# Redesigning a minibinder against a Panagrolaimidae lipid-binding domain

Target, a lipocalin/cytosolic fatty-acid binding domain-containing protein from Panagrolaimidae: MDAFIGKWEHVECENFDAYMKQIGVGMIQRKMAGALKPTITYEKNGNKWKITVASSVKNTVTEFELDVEFEETTPDGRKAKSTFHFENGKLIQIQKSDKDSRFERWIEGDHLITTGECEGVKYKRVNKRV

Starting minibinder, 81 residues: GPPPKRPLSADERRFIRRLARRARRFERRGGAGLTDADVQRLLRGLKRFTQISERATPAARRQPDVQFLLRIVDLLDALQQ

A model of the two together, with the target as the first chain:
């Protein structure tokens, strides 16, 4: 998982509008979210990981330990419980709420690939190492 | 440490009211007529709103327009993770 450490700029995102519709995001919010191009930073301190997502609207920090459940807010504003696992080169996040989402993240060369899925609707995001 | 919390100024209240009214109008119309320029204007407004609201007192945060905009910002933030 140390390959994730660093800073990753936005490259592209596929099918994000359909995913956001599936989880209940309204049209104005989907257009705004689609226009954001966040930079993602991964840091490690001992067993704790820190993900910083920097957008033009707000910077957000998520801290976690692998295999330790924590509470967070889902993209649609609901409370959820998330756990991160690292398996076969993939960082897997299971986000449980009234609608469950699964995220997978992995490295392909200088690219960080993210997929998210809810109820069969899947999106893909690509970031590049800075 | 973080800066002290403060009430909204008159200019800040007027800005927040205008931003919230604009966002609500687009929501009521299902996004009809929403241009790329409108999206960028909303995002710039939300950036300024975030800076204001981070310093606002709990009482100021309970105002309906502030609560409405906070929900939008929180949703956008969660979608970027």
């Amino acid at each position: 998982m140390d390959a994730f450490i660093g800073k990753w700029e936005h490259v592209e995102c596929e099918n994000f509008d359909a995913y956001m519709k599936q989880i209940g995001v309204g049209m104005i919010q989907r257009k705004m979210a689609g226009a954001l191009k966040p930079t993602i930073t991964y840091e490690k301190n001992g067993n704790k990981w820190k993900i910083t997502v920097a957008s033009s609207v707000k910077n957000t920090v998520t801290e976690f330990e692998l295999d330790v459940e924590f509470e967070e807010t889902t993209p649609d504003g609901r409370k959820a419980k998330s756990t991160f696992h690292f398996e076969n080169g993939k960082l897997i996040q299971i986000q449980k709420s009234d609608k469950d989402s699964r995220f997978e993240r992995w490295i392909e060369g200088d690219h960080l690939i993210t997929t998210g899925e809810c109820e069969g609707v899947k999106y893909k995001r690509v970031n590049k190492r800075v | 440490g973080p800066p002290p919390k403060r009430p909204l100024s008159a200019d800040e209240r007027r800005f927040i009211r205008r931003l919230a009214r604009r966002a609500r109008r687009f929501e009521r119309r299902g996004g009809a007529g929403l241009t790329d320029a409108d999206v960028q204007r909303l995002l710039r407004g939300l950036k300024r709103f975030t800076q204001i609201s981070e310093r606002a007192t709990p009482a100021a945060r309970r105002q309906p327009d502030v609560q409405f905009l906070l929900r939008i910002v929180d949703l956008l933030d969660a979608l970027q993770q």

The site combines a largely nonpolar helical surface of the target (Met20, Ile28, Met32), a loop bearing Ser56, Val57 and Lys58, and a turn around Pro75. The binder meets it mainly through helices 2 and 4. All structures and binding effects described here are computed, not measured.

Each variant is built on, and compared with, the best design so far, called the incumbent. Changes are always to the binder, and target residues are identified as such.

## Aspartate in place of both Glu27 and Leu43

Glu27, in helix 1, touches target Ile28 and hydrogen-bonds to target Gln29. Leu43, in helix 2, rests on target Met32 and Leu36. I read the prediction as a large loss for binding. No reliable bound arrangement emerges. A carboxylate facing nonpolar side chains is a plausible cause, although shortening residue 27 may contribute.

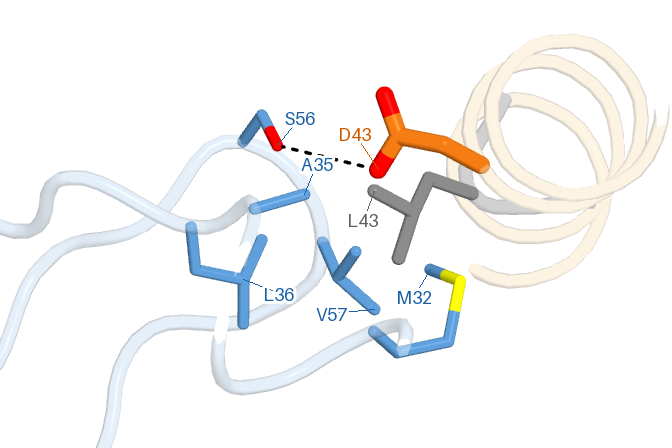
Aspartate in place of Leu43 near target Met32 and Leu36, with the old side chain gray, the new one orange and target residues blue. These views use one predicted model apiece and draw its polar contacts as dashes; the discussion ignores those that don't recur across predictions.

## Threonine in place of Leu43, arginine in place of Gln80

Leu43 covers target Met32 and Leu36, while Gln80, in the C-terminal tail, lies against target Leu36 and Pro38. Swapped into the incumbent, these changes are predicted to impair binding severely. The binder shifts: Thr43 meets target Val57, Arg80 pairs with target Glu72, and contacts with target Ile28, Gln29 and Lys31 are lost. The new salt bridge apparently cannot compensate.

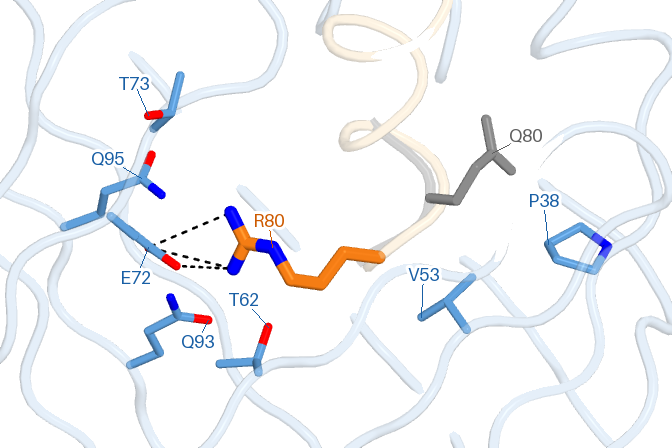
Arginine in place of Gln80, with target Val53, Thr62 and Glu72.

## Phenylalanine in place of Gly30, glutamate in place of Val39

Gly30, in a loop, grazes target Met27, and Val39, in helix 2, contacts target Lys31 and Met32. In predicted binding, the incumbent has a wide advantage. Phe30 adds little contact, and Glu39 keeps Met32 but forms no salt bridge with Lys31. Placing a charge beside methionine, or stiffening a glycine-containing loop, could explain the loss.

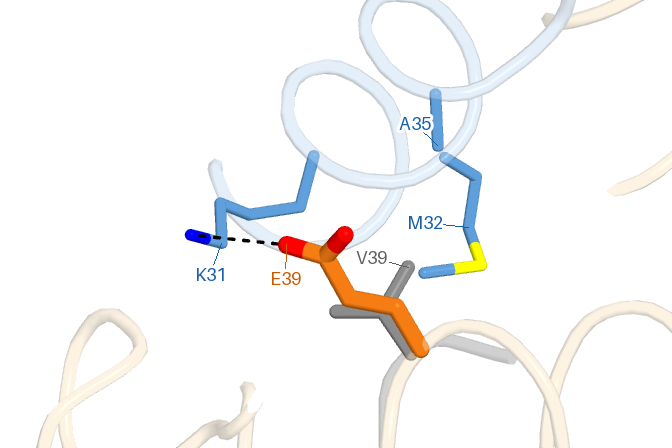
Glutamate in place of Val39, with target Lys31, Met32 and Ala35.

## Glycine in place of Ser53, alanine in place of Asp77, arginine in place of Ala78

Ser53, in helix 2, has no persistent target contact. In helix 4, Asp77 hydrogen-bonds to target Thr60 and Ala78 touches target Pro75. Per the model, this combination probably boosts affinity, and it becomes the incumbent.

Gly53 remains out of contact, Ala77 settles against target Lys58, and Arg78 spans target Thr73 and Pro75. Binder Leu79 gives up contacts with target Phe16, Ala33 and Arg125. Arginine's long stem and the removal of a carboxylate from the interface may both help, but their effects cannot be separated.

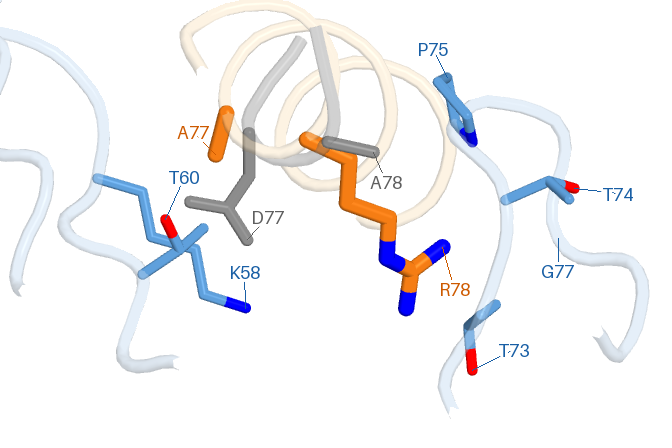
Arginine in place of Ala78 and alanine in place of Asp77, with target Lys58, Thr60, Thr73 and Pro75.

## Isoleucine in place of Ala23, asparagine in place of Thr50

Ala23, in helix 1, skims target Ile28. Thr50, in helix 2, hydrogen-bonds to the backbone of target Val57. As I see it, the pair is a predicted gain for binding, and both changes are carried forward.

Ile23 still only skims Ile28, whereas Asn50 keeps the hydrogen bond and also lies against target Lys58. Binder Gln81 gains a backbone hydrogen bond to target Tyr123, though binder Leu34 and Leu42 leave target Ile28. A closer fit to the target's loop is one possible explanation.

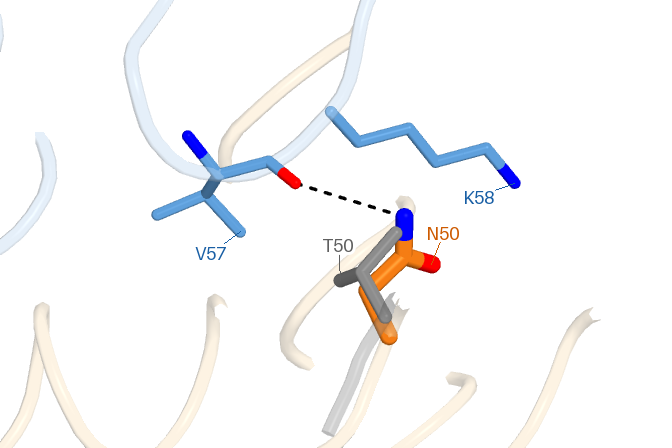
Asparagine in place of Thr50, with target Val57 and Lys58.

## Glutamine in place of Arg78, leucine in place of Gln81

Arg78 covers target Thr73 and Pro75, and the terminal Gln81 bonds through its backbone to target Tyr123. Introduced together, the changes weaken predicted binding. Gln78 retains only Pro75, and Leu81 moves onto target Val53 and Thr62. That new packing seems not to repay the lost contacts.

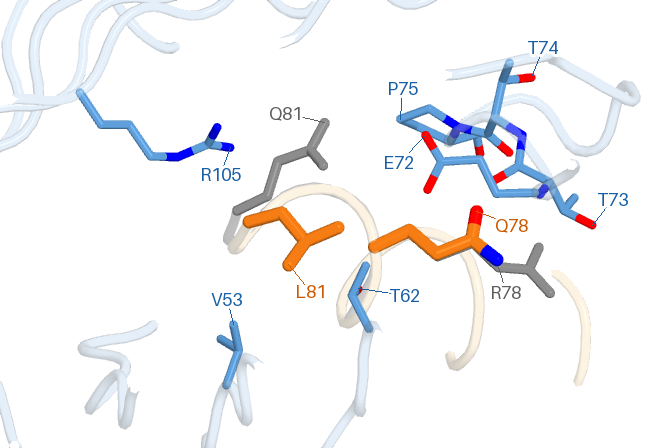
Leucine in place of Gln81 and glutamine in place of Arg78, with target Val53, Thr62, Thr73 and Pro75.

## Alanine in place of Val39, methionine in place of Lys47, isoleucine in place of Leu79

Val39 contacts target Lys31 and Met32, Lys47 in helix 2 touches target Ser56, and Leu79 in helix 4 nestles among target Met20, Val25 and Pro75. The computed comparison favors the incumbent. Met47 keeps Ser56, and Ile79 trades Val25 for target Phe16 and Ile23. Ala39 hardly reaches its partners, and binder Leu46 loses target Val57, so thinner packing along helix 2 may contribute.

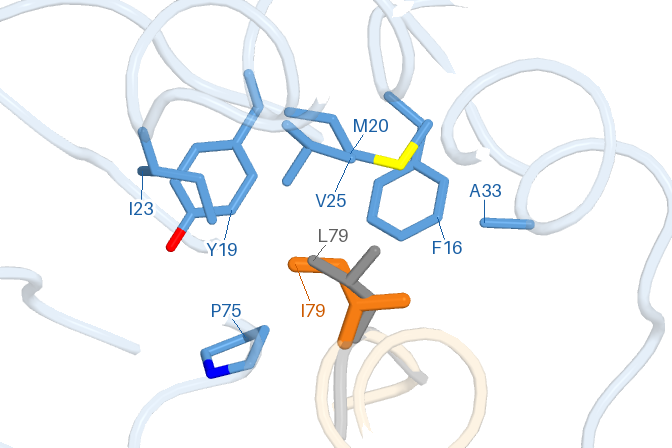
Isoleucine in place of Leu79, with target Phe16, Met20, Ile23, Val25 and Pro75.

## Arginine in place of Leu43, isoleucine in place of Leu79

Both leucines occupy nonpolar sites, Leu43 on target Met32 and Leu36, and Leu79 on target Met20, Val25 and Pro75. The model suggests that this pair lowers affinity. Arg43 keeps Leu36 and hydrogen-bonds to target Ser56 but leaves Met32. Ile79 again loses Val25 while reaching target Phe16. Its branch near the backbone may suit this helix and pocket less well than leucine's shape.

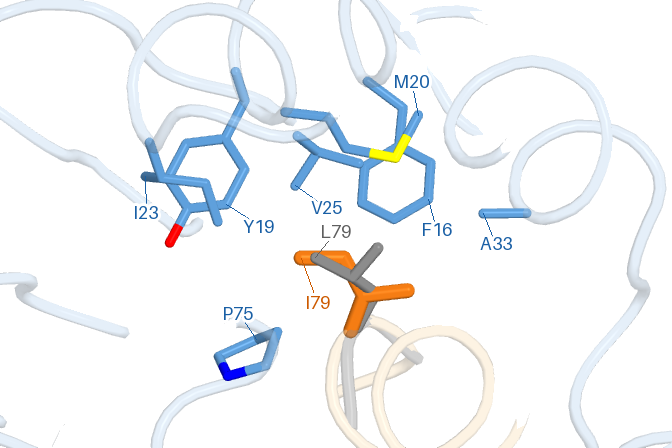
Isoleucine in place of Leu79, with target Phe16, Met20, Val25 and Pro75.

## Valine in place of both Phe26 and Leu34

Phe26, in helix 1, leans on target Ile28, and the loop residue Leu34 on target Lys31. The prediction amounts to a non-event for binding, so the incumbent stays. Val26 still reaches Ile28, Val34 makes only glancing contact, and binder Leu42 regains Ile28. This edge appears tolerant of smaller nonpolar side chains.

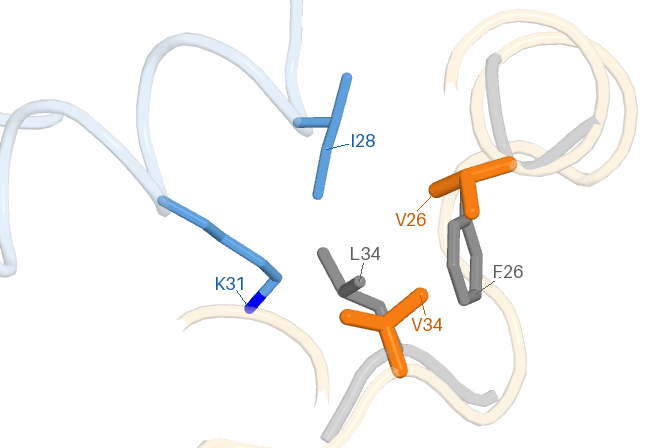
Valine in place of Leu34 and Phe26, with target Ile28 and Lys31.

## Lysine in place of Gly31, tyrosine in place of Ala77

The loop residue Gly31 brushes target Met27 and Ile28, while Ala77 sits against target Lys58. In the incumbent, these changes sharply impair modelled binding. Lys31 scarcely touches the target, and Tyr77 lies on target Thr60. Binder Asn50 loses its hydrogen bond, and binder Val73 leaves target Val57 and Lys58. The ring may pry the binder off that loop, though losing the glycine could also matter.

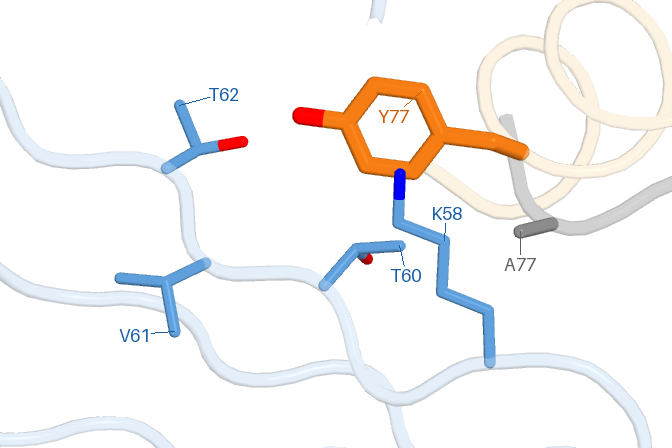
Tyrosine in place of Ala77, with target Lys58, Thr60 and Thr62.

## Serine in place of Ala77, alanine in place of Arg78

Ala77 contacts target Lys58, and Arg78 contacts target Thr73 and Pro75. Predicted binding gives the advantage to the incumbent. Ser77 makes only faint contact, Ala78 keeps just Pro75, and the tail's hydrogen bond to target Tyr123 disappears. Helix 4 probably covers too little of the surface here.

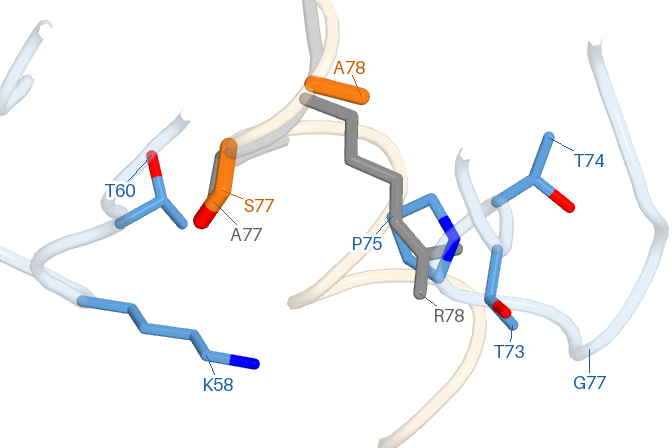
Alanine in place of Arg78 and serine in place of Ala77, with target Lys58, Thr73 and Pro75.

## Valine in place of Ile23, phenylalanine in place of both Leu34 and Leu79

Binder Ile23 grazes target Ile28, Leu34 touches target Lys31, and Leu79 meets target Met20, Val25 and Pro75. Per the model, affinity probably falls steeply. Val23 changes little, Phe34 adds target Ile28, and Phe79 extends to target Phe16, Tyr19 and Ile23, with a backbone hydrogen bond to target Arg125. However, binder Asn50 and Gln81 lose their hydrogen bonds. Larger rings may gain local contact at the expense of the overall fit.

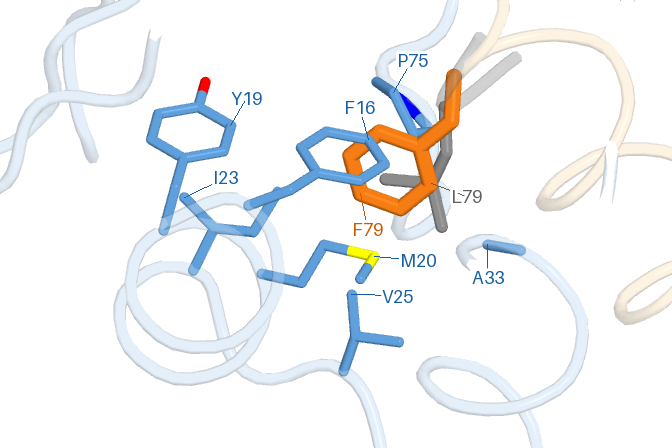
Phenylalanine in place of Leu79, with target Phe16, Tyr19, Met20, Ile23 and Val25.

## Leucine in place of Val73, serine in place of Ala77, aspartate in place of Leu79

In helix 4, Val73 rests on target Val57 and Lys58, Ala77 on that same lysine, and Leu79 in the pocket beside target Met20. I take the computed result as a major loss for binding. Leu73 and Ser77 make only slight contact, and Asp79 touches just target Phe16. Binder Asn50 loses its hydrogen bond, and binder Asp74 its salt bridge to target Lys58. A charge in a nonpolar pocket is a likely contributor.

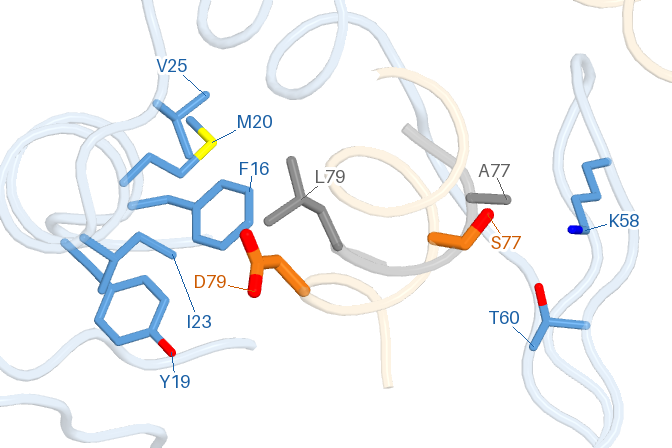
Aspartate in place of Leu79 and serine in place of Ala77, with target Phe16, Met20, Val25 and Lys58.

## Lysine in place of Glu27, alanine in place of both Leu75 and Leu79

Glu27 hydrogen-bonds to target Gln29. Both helix 4 leucines cover target Val25 and Pro75, with Leu75 also on target Gln29 and Leu79 on target Met20. Swapped in, the three changes are expected to impair binding. Lys27 keeps target Ile28 but not the hydrogen bond, and the alanines reach only Pro75, Ala75 just marginally. The pocket is presumably underfilled.

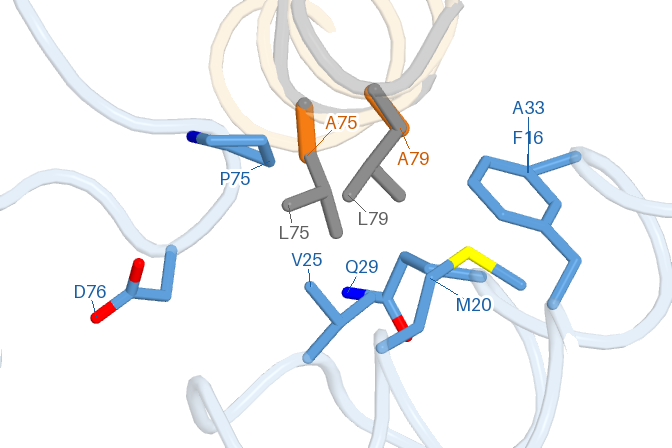
Alanine in place of Leu79 and Leu75, with target Met20, Val25, Gln29 and Pro75.

## Arginine in place of Lys47, histidine in place of Asp74, glutamate in place of Arg78

Lys47 touches target Ser56, Asp74 forms a salt bridge with target Lys58, and Arg78 covers target Thr73 and Pro75. Variant and incumbent roughly tie in predicted binding, and the incumbent is kept. Arg47 preserves its contact, and Glu78 keeps Pro75 but approaches the like-charged target Glu72. His74 takes up Thr73 and Pro75 and hydrogen-bonds to the backbone of target Thr74, perhaps offsetting both the repulsion and the missing salt bridge.

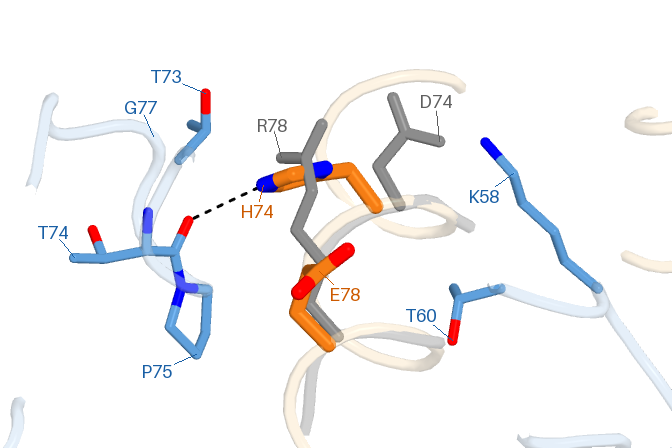
Glutamate in place of Arg78 and histidine in place of Asp74, with target Lys58, Thr73, Thr74 and Pro75.

## Valine in place of Glu27, leucine in place of Asp74, glutamate in place of Gln81

These residues make polar links to target Gln29, Lys58 and Tyr123, respectively. According to the model, the changes probably lower affinity. Val27 retains only target Ile28, and Leu74 finds no lasting partner. Glu81 hydrogen-bonds to target Thr60 and Arg105 but sits near target Glu72. The lost links and charge repulsion may outweigh the new bonds.

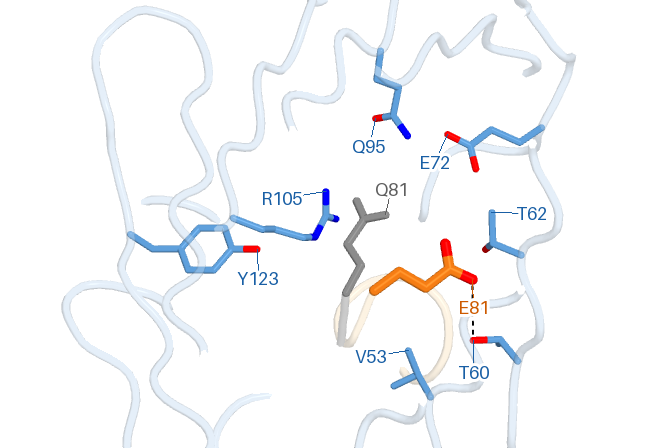
Glutamate in place of Gln81, with target Thr60, Glu72, Arg105 and Tyr123.

## Alanine in place of Leu43, serine in place of Leu46, valine in place of Ala77

The two helix 2 leucines share target Met32, with Leu43 also on target Leu36 and Leu46 on target Val57. Ala77 meets target Lys58. To my reading, this is a large predicted loss for binding. All three replacements merely brush the target, and binder Asn50 and Gln81 lose their hydrogen bonds. Stripping the nonpolar face of helix 2 is the likeliest cause.

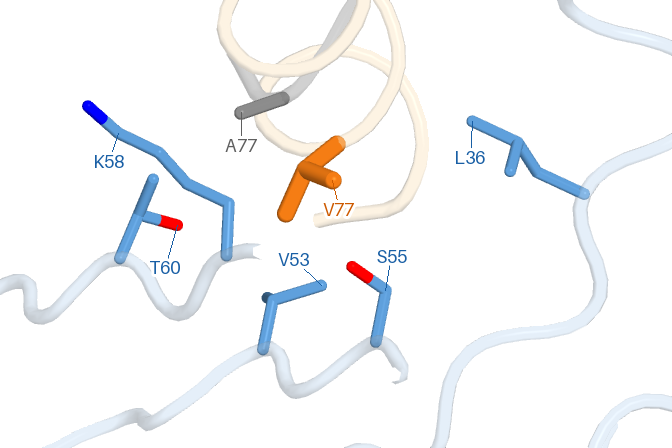
Valine in place of Ala77, with target Leu36, Val53, Lys58 and Thr60.

## The resulting design

The best design carries Ile23, Asn50, Gly53, Ala77 and Arg78. It is predicted to bind far better than the starting design, with a confidently modelled interface.

Final sequence: GPPPKRPLSADERRFIRRLARRIRRFERRGGAGLTDADVQRLLRGLKRFNQIGERATPAARRQPDVQFLLRIVDLLARLQQ

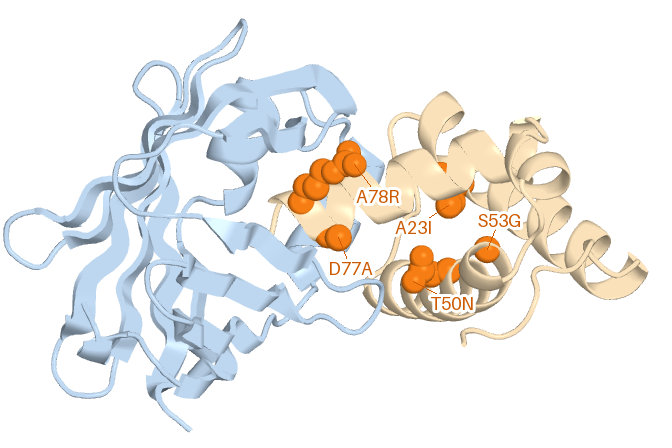
The final complex, with the target pale blue, the binder pale orange and side chains that differ from the start as orange spheres.

## What this target wants from a binder

Because every variant combines changes, preferences at single positions remain inferences. The predictions favor a nonpolar face around target Met32, built from binder Val39, Leu42, Leu43, Leu46 and Leu76. They also favor binder Leu75 and Leu79 against target Val25 and Pro75. Every variant that replaces Leu43 or Leu79 fares worse.

At target Val57 and Lys58, the favored binder residues are a hydrogen-bonding Asn50, a compact Val73 and a small, nonpolar Ala77. Target Thr73 and Pro75 appear to need cover, supplied by binder Arg78 or alternatively His74. Binder Glu27 and Gln81 provide hydrogen bonds that seem worth keeping, while positions 26 and 34 tolerate valine.

The predictions argue against charged or undersized side chains in the nonpolar core, bulk at binder position 77, and extra contacts that come at the cost of the hydrogen bond to the backbone of target Val57.